# Mutating a minibinder against a Providencia TetR regulator

The target is a TetR family transcriptional regulator from Providencia.

Target sequence: MPNNTESKQTRGRPSVPEVILKEKIMNAALDSLLEDGYQLTSIDNVAKRAGVAKKTIYRFIENREALIERVVLSWTDSFVPLFEQTATTRDELFHLLQNNLELIGKTVLSQKAVGLYRLLQTEFLHKDVLLEKYQQNGIERSRQLLTQWLAHHAQEKIIAHHDFTIISDLILSMAIAEPLRQISLGLSPAGLTSPLKQRIQHVIDFCRSIT

Starting minibinder sequence: MSEGYYTRDELRELFGDFMSGEALERAVDKVTAAYDEAEANGDSDDDISKAGEKAAERILMWNRILTQ

Computed backbone of the complex, before any changes:
Amino acid sequence: MPNNTESKQTRGRPSVPEVILKEKIMNAALDSLLEDGYQLTSIDNVAKRAGVAKKTIYRFIENREALIERVVLSWTDSFVPLFEQTATTRDELFHLLQNNLELIGKTVLSQKAVGLYRLLQTEFLHKDVLLEKYQQNGIERSRQLLTQWLAHHAQEKIIAHHDFTIISDLILSMAIAEPLRQISLGLSPAGLTSPLKQRIQHVIDFCRSIT
Amino acid sequence: MSEGYYTRDELRELFGDFMSGEALERAVDKVTAAYDEAEANGDSDDDISKAGEKAAERILMWNRILTQ
């Protein structure tokens, strides 16, 4: 007769169900923010959307003020594996960079991500603190990942040394920030469109010419 | 004593809210393969469970990238 101790003895490290649960909660948090706005989004509302108890939410989102920070972190966490891939040749580097910029663009220029960007431009209590978290965990974190990735390749003599903090800022401004401005103003459709792919190619061509 | 991994049917239930069809089967295959590889290496039950967790986390991150 098999022992049935799994429930009492599964107290341990996070498991596949915990990872799944976190994903459900982040999706519910984002959907509530976009549909109800920040003022009407509560831990209770997120719990209802996710189909979980309120105490379960608190394991992943410390409080209401952390909602936007945690959603943004879940996005930039997805960029980490992109920048774990390294090149051994110059051509390989620019192919990886193009792919990474396209995948970043697909994430941060999606309809839902632009929706959050627009939400952060509305008036609500504690907006300045939430903007600081968005900048720190979204914009700056992405820039730092690219900076460290480029610097690694210069150390490996794949490209020349540069001020990669500046270079990364320029790359993301050209490939992401300007498209974001156009999309948020309603001048371009959201997503990884053919014009965006073409723009990213132009950014890569420019990077090849100066590095 | 503790079982550190999930069956394919359990994995289908867990991933089913995020993906379907071939994507779902690939996710199940990847997590199962991570379990099998860790087991073949002689890893502890805890490390087998961690291998599956790591695989699931990557699947969900890539799913967000590819479907956003």

All structures and binding outcomes here are computed predictions, not measurements.

## 1. p.Tyr5Arg/p.Leu14Trp

The first design changes binder Tyr5, a loop residue with no steady target contact, and Leu14, which rests against target Pro17 and Ile20 from helix 1. Predicted binding is improved over the start, and this design becomes the incumbent, the basis for further mutations.

Arg5 makes a backbone hydrogen bond to target Arg13, while Trp14 keeps leucine's partners and adds target Val16. Binder Tyr6 also meets Arg13, though binder Glu53 lets go of target Pro14 and Ser15. The broad indole plausibly covers this nonpolar patch better, but neither mutation can be credited alone.

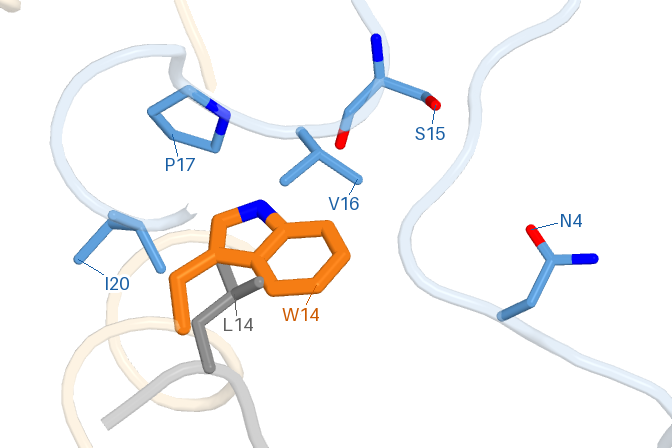
The p.Leu14Trp site, with the old side chain gray, the new one orange, and target Asn4, Ser15, Val16, Pro17 and Ile20 blue. Throughout, dashed lines are the polar contacts of just the one model drawn; some don't hold up in repeat predictions, and the text doesn't count them.

## 2. p.Asp17Glu

Binder Asp17, in helix 1, forms a salt bridge with target Lys24. With glutamate in its place, predicted binding is essentially unchanged, and the incumbent stays. Glu17 keeps the bridge and also lies against the lysine, which suggests that extra reach adds little once the charges are paired.

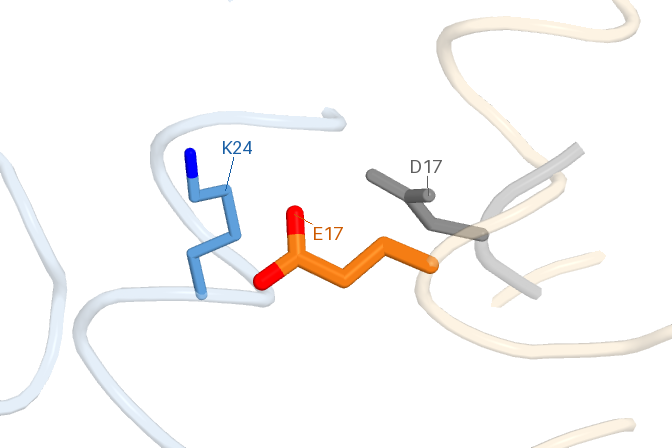
The p.Asp17Glu mutation beside target Lys24.

## 3. p.Phe18His

Histidine replaces binder Phe18, whose ring extends from helix 1 across Ile20, Glu23 and Lys24 on a target helix. Predicted binding is greatly reduced, so phenylalanine is kept. The variant cannot be placed reliably on the target. A smaller, more polar ring is probably a poor match for isoleucine and the hydrocarbon stems of the charged residues.

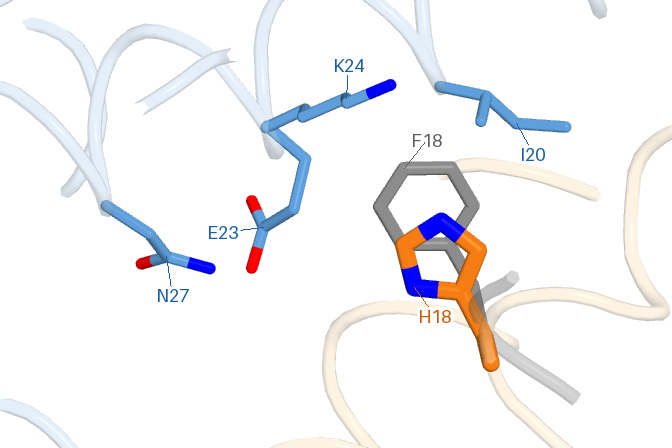
The p.Phe18His mutation with target Ile20, Glu23, Lys24 and Asn27.

## 4. p.Trp14Thr

Binder Trp14, which covers target Val16, Pro17 and Ile20, becomes threonine. This sharply reduces predicted binding, and the incumbent stands. No dependable binding arrangement emerges. Threonine is short, partly polar and branched at its beta carbon, so it may both leave the patch uncovered and strain helix 1.

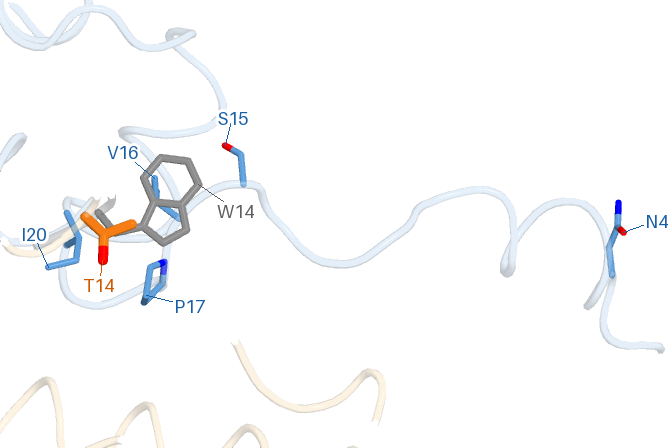
Target Asn4, Ser15, Val16, Pro17 and Ile20 around p.Trp14Thr.

## 5. p.Ser49His

In binder helix 3, Ser49 only grazes target Pro14. Changing it to histidine improves predicted binding, giving a new incumbent. His49 lies against both Arg13 and Pro14 of the target loop. The larger side chain seems to span a gap that serine leaves open, offering a flat face to the arginine and proline.

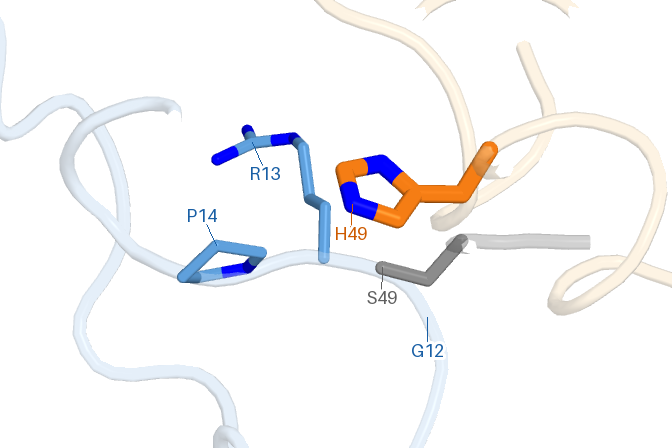
The p.Ser49His mutation beside target Gly12, Arg13 and Pro14.

## 6. p.Phe18Leu

This design puts leucine in place of binder Phe18, the ring against target Ile20, Glu23 and Lys24. Predicted binding is reduced, and the mutation is dropped. Leu18 reaches the same residues, but binder Arg5 loses its backbone hydrogen bond to target Arg13. Being nonpolar is apparently not enough here, and the ring's breadth may matter too.

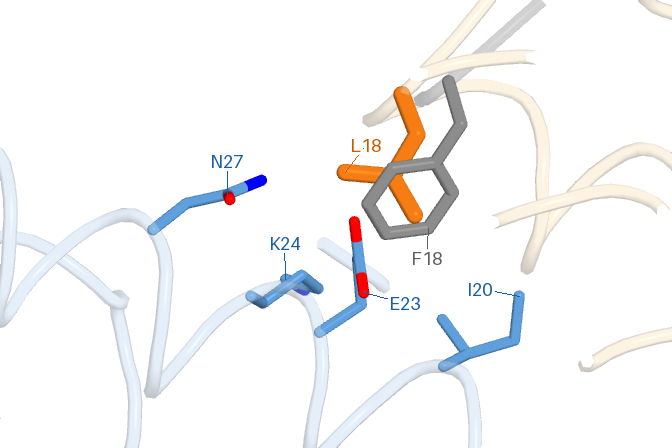
The p.Phe18Leu mutation facing target Ile20, Glu23, Lys24 and Asn27.

## 7. p.Phe18His

Binder Phe18, still touching target Ile20, Glu23 and Lys24, again becomes histidine, now with His49 present. Predicted binding is greatly reduced, leaving the incumbent in place. As in design 3, the modelled complex is too uncertain to interpret. Better contact with the target loop evidently cannot offset a polar ring here.

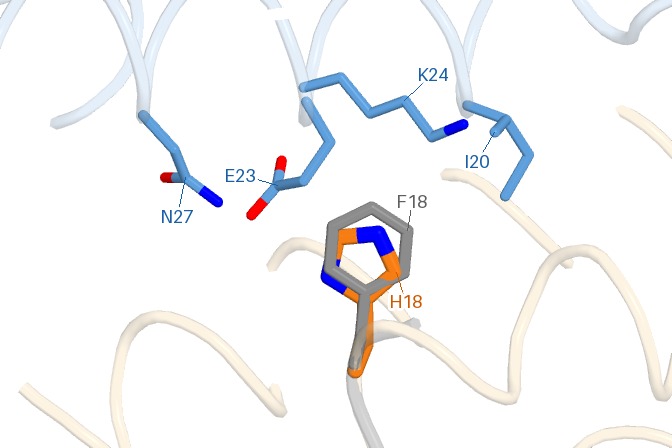
The p.Phe18His variant laid onto the earlier design's pose, with target Ile20, Glu23, Lys24 and Asn27.

## 8. p.Trp14Ile

Isoleucine replaces binder Trp14, which in this incumbent sits against target Pro17 and Ile20. The result is a large reduction in predicted binding, so tryptophan stays. The variant has no trustworthy placement. Since the starting leucine is the same size and does engage this patch, shape is a likely factor: isoleucine, like threonine, branches close to the backbone.

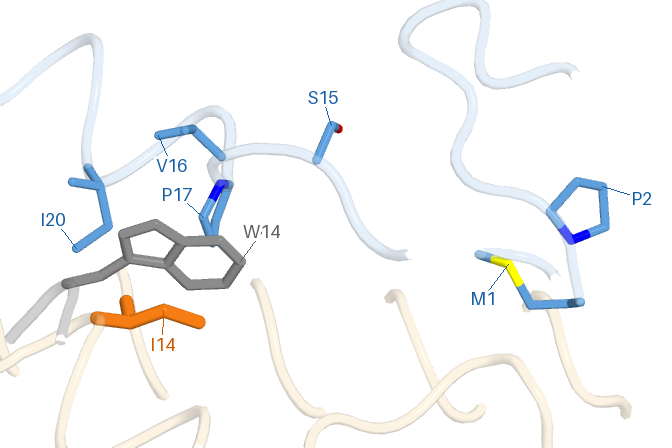
The p.Trp14Ile mutation among target Met1, Pro2, Ser15, Val16, Pro17 and Ile20.

## 9. p.Asp45His/p.Ile65Ser

Both mutations fall in binder helix 3, where Asp45 has no lasting target contact and Ile65 nestles against target Ser78 and Leu103. Predicted binding is reduced, and neither is kept.

His45 remains unengaged, while Ser65 touches and hydrogen-bonds to target Lys106. The binder shifts, gaining contacts with target Phe79, Leu82 and Glu84, but its Glu10 loses a salt bridge to target Arg13 and its His49 leaves target Pro14. Lost nonpolar packing at position 65 is a plausible cause, though the mutations are not tested separately.

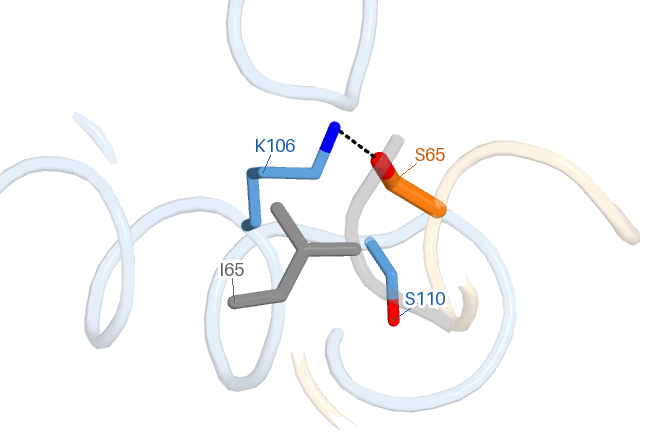
The p.Ile65Ser site with target Lys106 and Ser110, the old binder laid onto the new pose.

## 10. p.Trp62Arg

Binder Trp62, in helix 3, leans on target Leu82 and Leu103. With arginine there, predicted binding is greatly improved, and the design takes over as incumbent.

Arg62 only brushes those leucines, while binder Arg64 gains contact with target Ser74. These contacts do not readily explain so large a gain. Perhaps a flexible, water-friendly side chain lets the helix settle better than a rigid indole does.

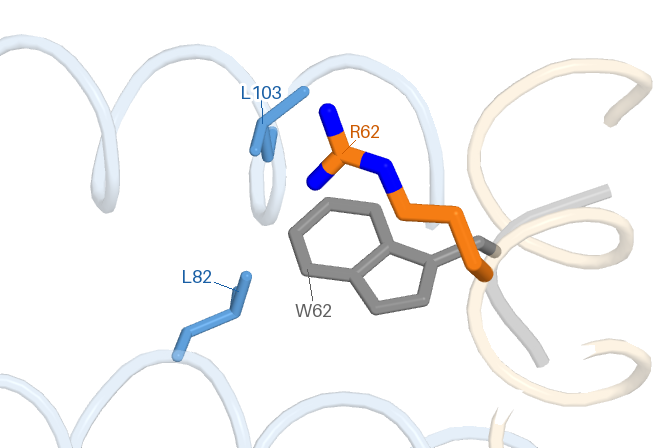
The p.Trp62Arg mutation near target Leu82 and Leu103.

## 11. p.Gly52Ala/p.Glu53Val

This design alters neighbours in binder helix 3: Gly52, with no steady target partner, and Glu53, which skims target Glu18 and Val19. Predicted binding is strongly reduced, and the incumbent holds.

Ala52 just reaches target Val16, and Val53 meets target Pro14 and Ser15. The binder moves, adding contacts along that loop, while its Arg58 loses target Pro81 and Glu84 and its Arg64 no longer rests on target Ser74. Gains at the loop may come at the expense of the helical part of the site.

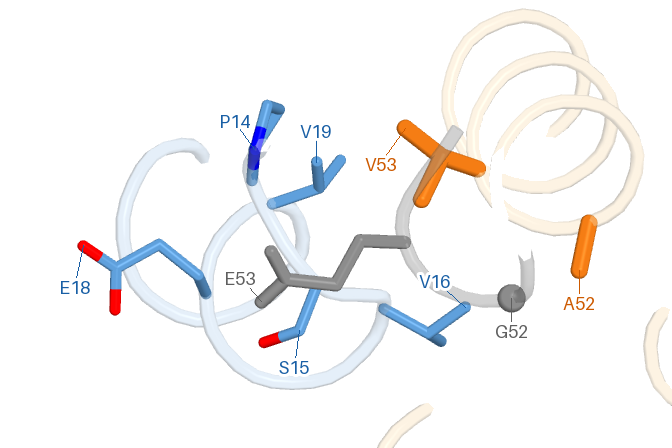
The p.Gly52Ala/p.Glu53Val pair with target Pro14, Ser15, Val16, Glu18 and Val19.

## 12. p.Phe18Leu

With Arg62 now present, leucine again replaces binder Phe18 over target Ile20, Glu23 and Lys24. Predicted binding is greatly reduced, so Phe18 remains. Leu18 retains those partners, and binder Tyr6 and Glu53 even pick up target Val16 and Ser15, respectively. The contacts alone do not explain the loss, though leucine may cover the same residues less fully.

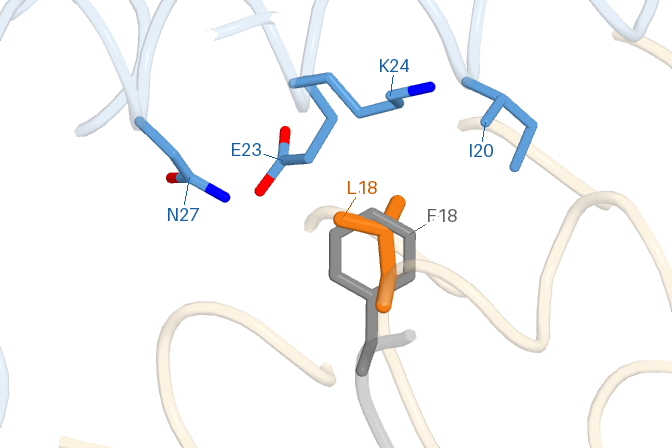
Target Ile20, Glu23, Lys24 and Asn27 around p.Phe18Leu.

## 13. p.Phe18Leu/p.Glu53Val

Here binder Phe18, lying on target Ile20, Glu23 and Lys24, changes together with binder Glu53, which lightly touches target Glu18 and Val19. The pair reduces predicted binding and is set aside.

Leu18 keeps the ring's partners, and Val53 contacts target Pro14 and Ser15. In a shifted complex, binder Trp14 loses target Val16, and binder Arg58 loses target Pro81 and Glu84. The setback is milder than with p.Phe18Leu alone, so Val53 may not be harmful in itself.

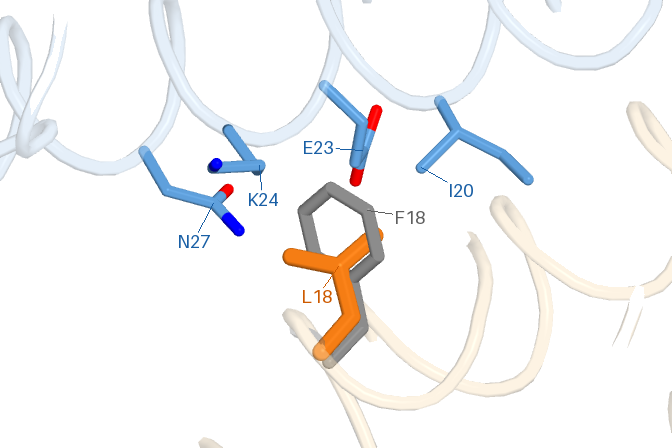
The p.Phe18Leu site with target Ile20, Glu23, Lys24 and Asn27, the old binder laid onto the new pose.

## 14. p.Phe18Leu/p.Gly52Ala

The same change at binder Phe18, against target Ile20, Glu23 and Lys24, now accompanies alanine at the unengaged Gly52. Predicted binding is greatly reduced, and the incumbent is retained.

Leu18 has the same neighbours, and Ala52 grazes target Val16. The binder repositions, its Asp46 forming a salt bridge with target Arg13 while its Trp14 and Arg58 suffer the same losses as in design 13. Alanine may crowd the target loop, but Leu18 alone is already very costly.

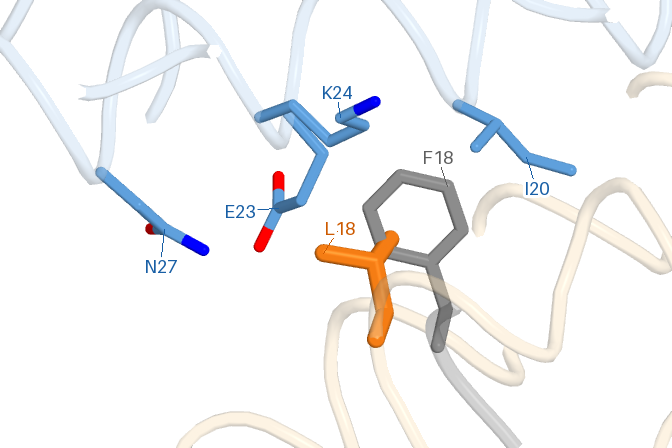
The p.Phe18Leu mutation alongside target Ile20, Glu23, Lys24 and Asn27.

## 15. p.His49Gln

Binder His49, resting against target Arg13, becomes glutamine. Predicted binding is about unchanged, so the incumbent keeps histidine. Gln49 makes the same contact, suggesting that this position benefits from more reach than serine offers but does not need a ring.

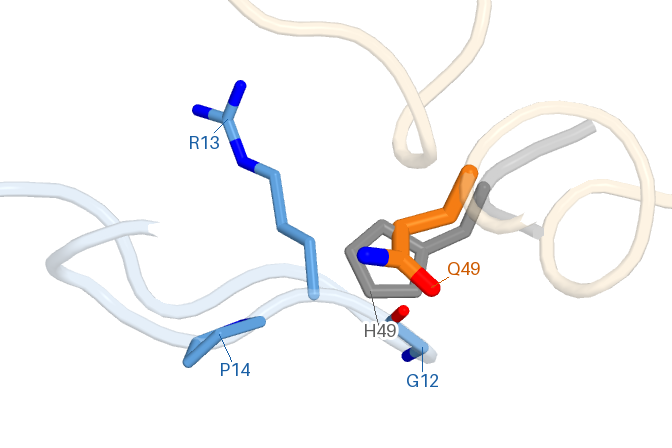
The p.His49Gln mutation beside target Gly12, Arg13 and Pro14.

## 16. p.Arg5Trp/p.Leu60Asn

This design changes binder Arg5, which has a backbone hydrogen bond to target Arg13, and Leu60, which presses from helix 3 onto target Val19, Ile20 and Glu23. Predicted binding is sharply reduced, and both mutations are discarded. No reliable complex is obtained. Placing a polar amide against valine and isoleucine is a likely problem, although Trp5 could also contribute.

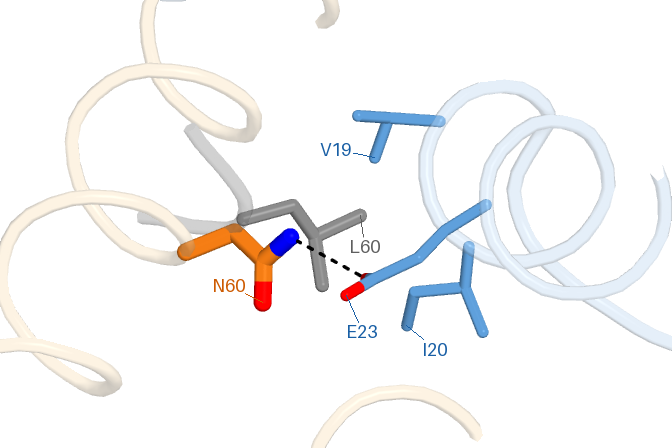
The p.Leu60Asn mutation with target Val19, Ile20 and Glu23.

## 17. p.Ile65Val

Binder Ile65 now fits against target Ser78, Leu82 and Leu103. Trimming it to valine greatly reduces predicted binding, and isoleucine stays. Val65 holds on to Leu103 alone. One carbon shorter, it apparently cannot fill the space among these residues, which shows how much a conservative mutation can matter.

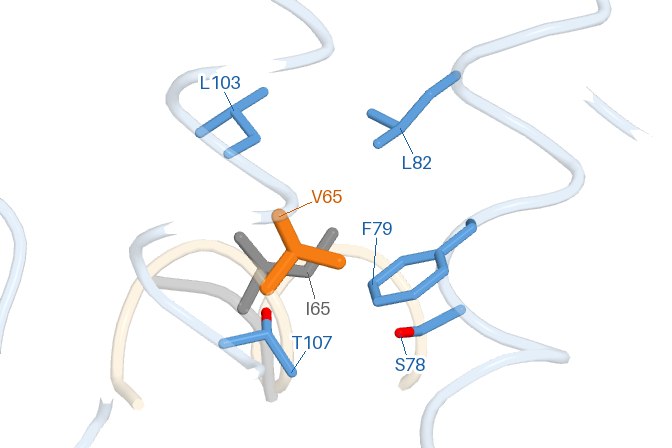
The p.Ile65Val mutation among target Ser78, Phe79, Leu82, Leu103 and Thr107.

## 18. p.Arg26Ala/p.Asp43Ala

Alanines replace binder Arg26 in helix 2 and Asp43 in a loop, neither of which steadily touches the target. Predicted binding is effectively unchanged, and the incumbent stands. The alanines make no steady contact either, consistent with both positions lying outside the interface.

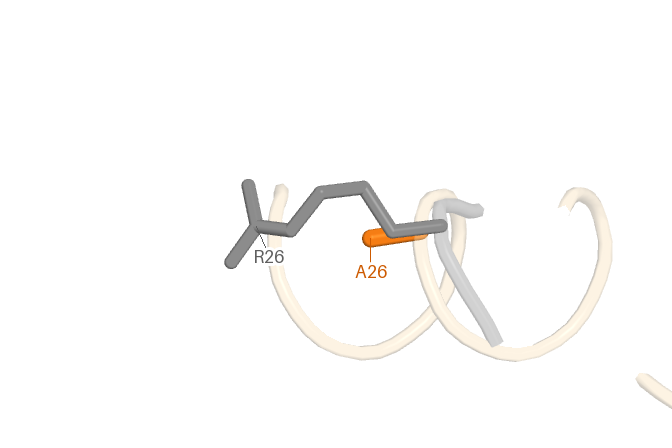
The p.Arg26Ala site, with no target residue close enough to draw.

## The final design and what this target wants

Design 10 is the best overall, carrying p.Tyr5Arg/p.Leu14Trp/p.Ser49His/p.Trp62Arg. Its predicted binding is greatly improved over the start, and its interface is modelled with confidence.

Final sequence: MSEGRYTRDELREWFGDFMSGEALERAVDKVTAAYDEAEANGDSDDDIHKAGEKAAERILMRNRILTQ

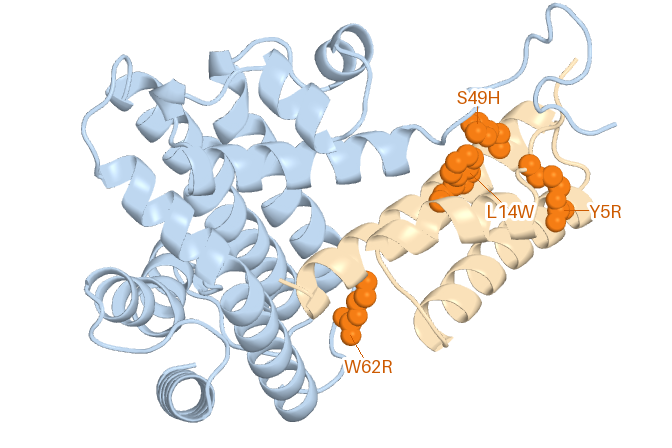
The whole final complex, with the target pale blue, the binder pale orange and side chains that differ from the start as orange spheres.

The predictions favor large, well-fitted nonpolar side chains around target Ile20: tryptophan at binder position 14, phenylalanine at 18 and probably leucine at 60. Toward the binder's C-terminus, they favor isoleucine at 65, against target Ser78, Leu82 and Leu103, and arginine over tryptophan at 62.

Polar residues complete the modelled interface. Binder Asp17, Arg58 and Arg64 form salt bridges with target Lys24, Glu84 and Glu23, respectively, and glutamate serves about as well at 17. Target Arg13 takes a backbone hydrogen bond from binder Arg5 and accepts either histidine or glutamine at binder position 49.

In the binder, the predictions argue against beta-branched residues at 14, histidine or leucine at 18, and shorter side chains at 65. They also caution against combinations that add contacts at the target loop while pulling binder Arg58 away from target Pro81 and Glu84.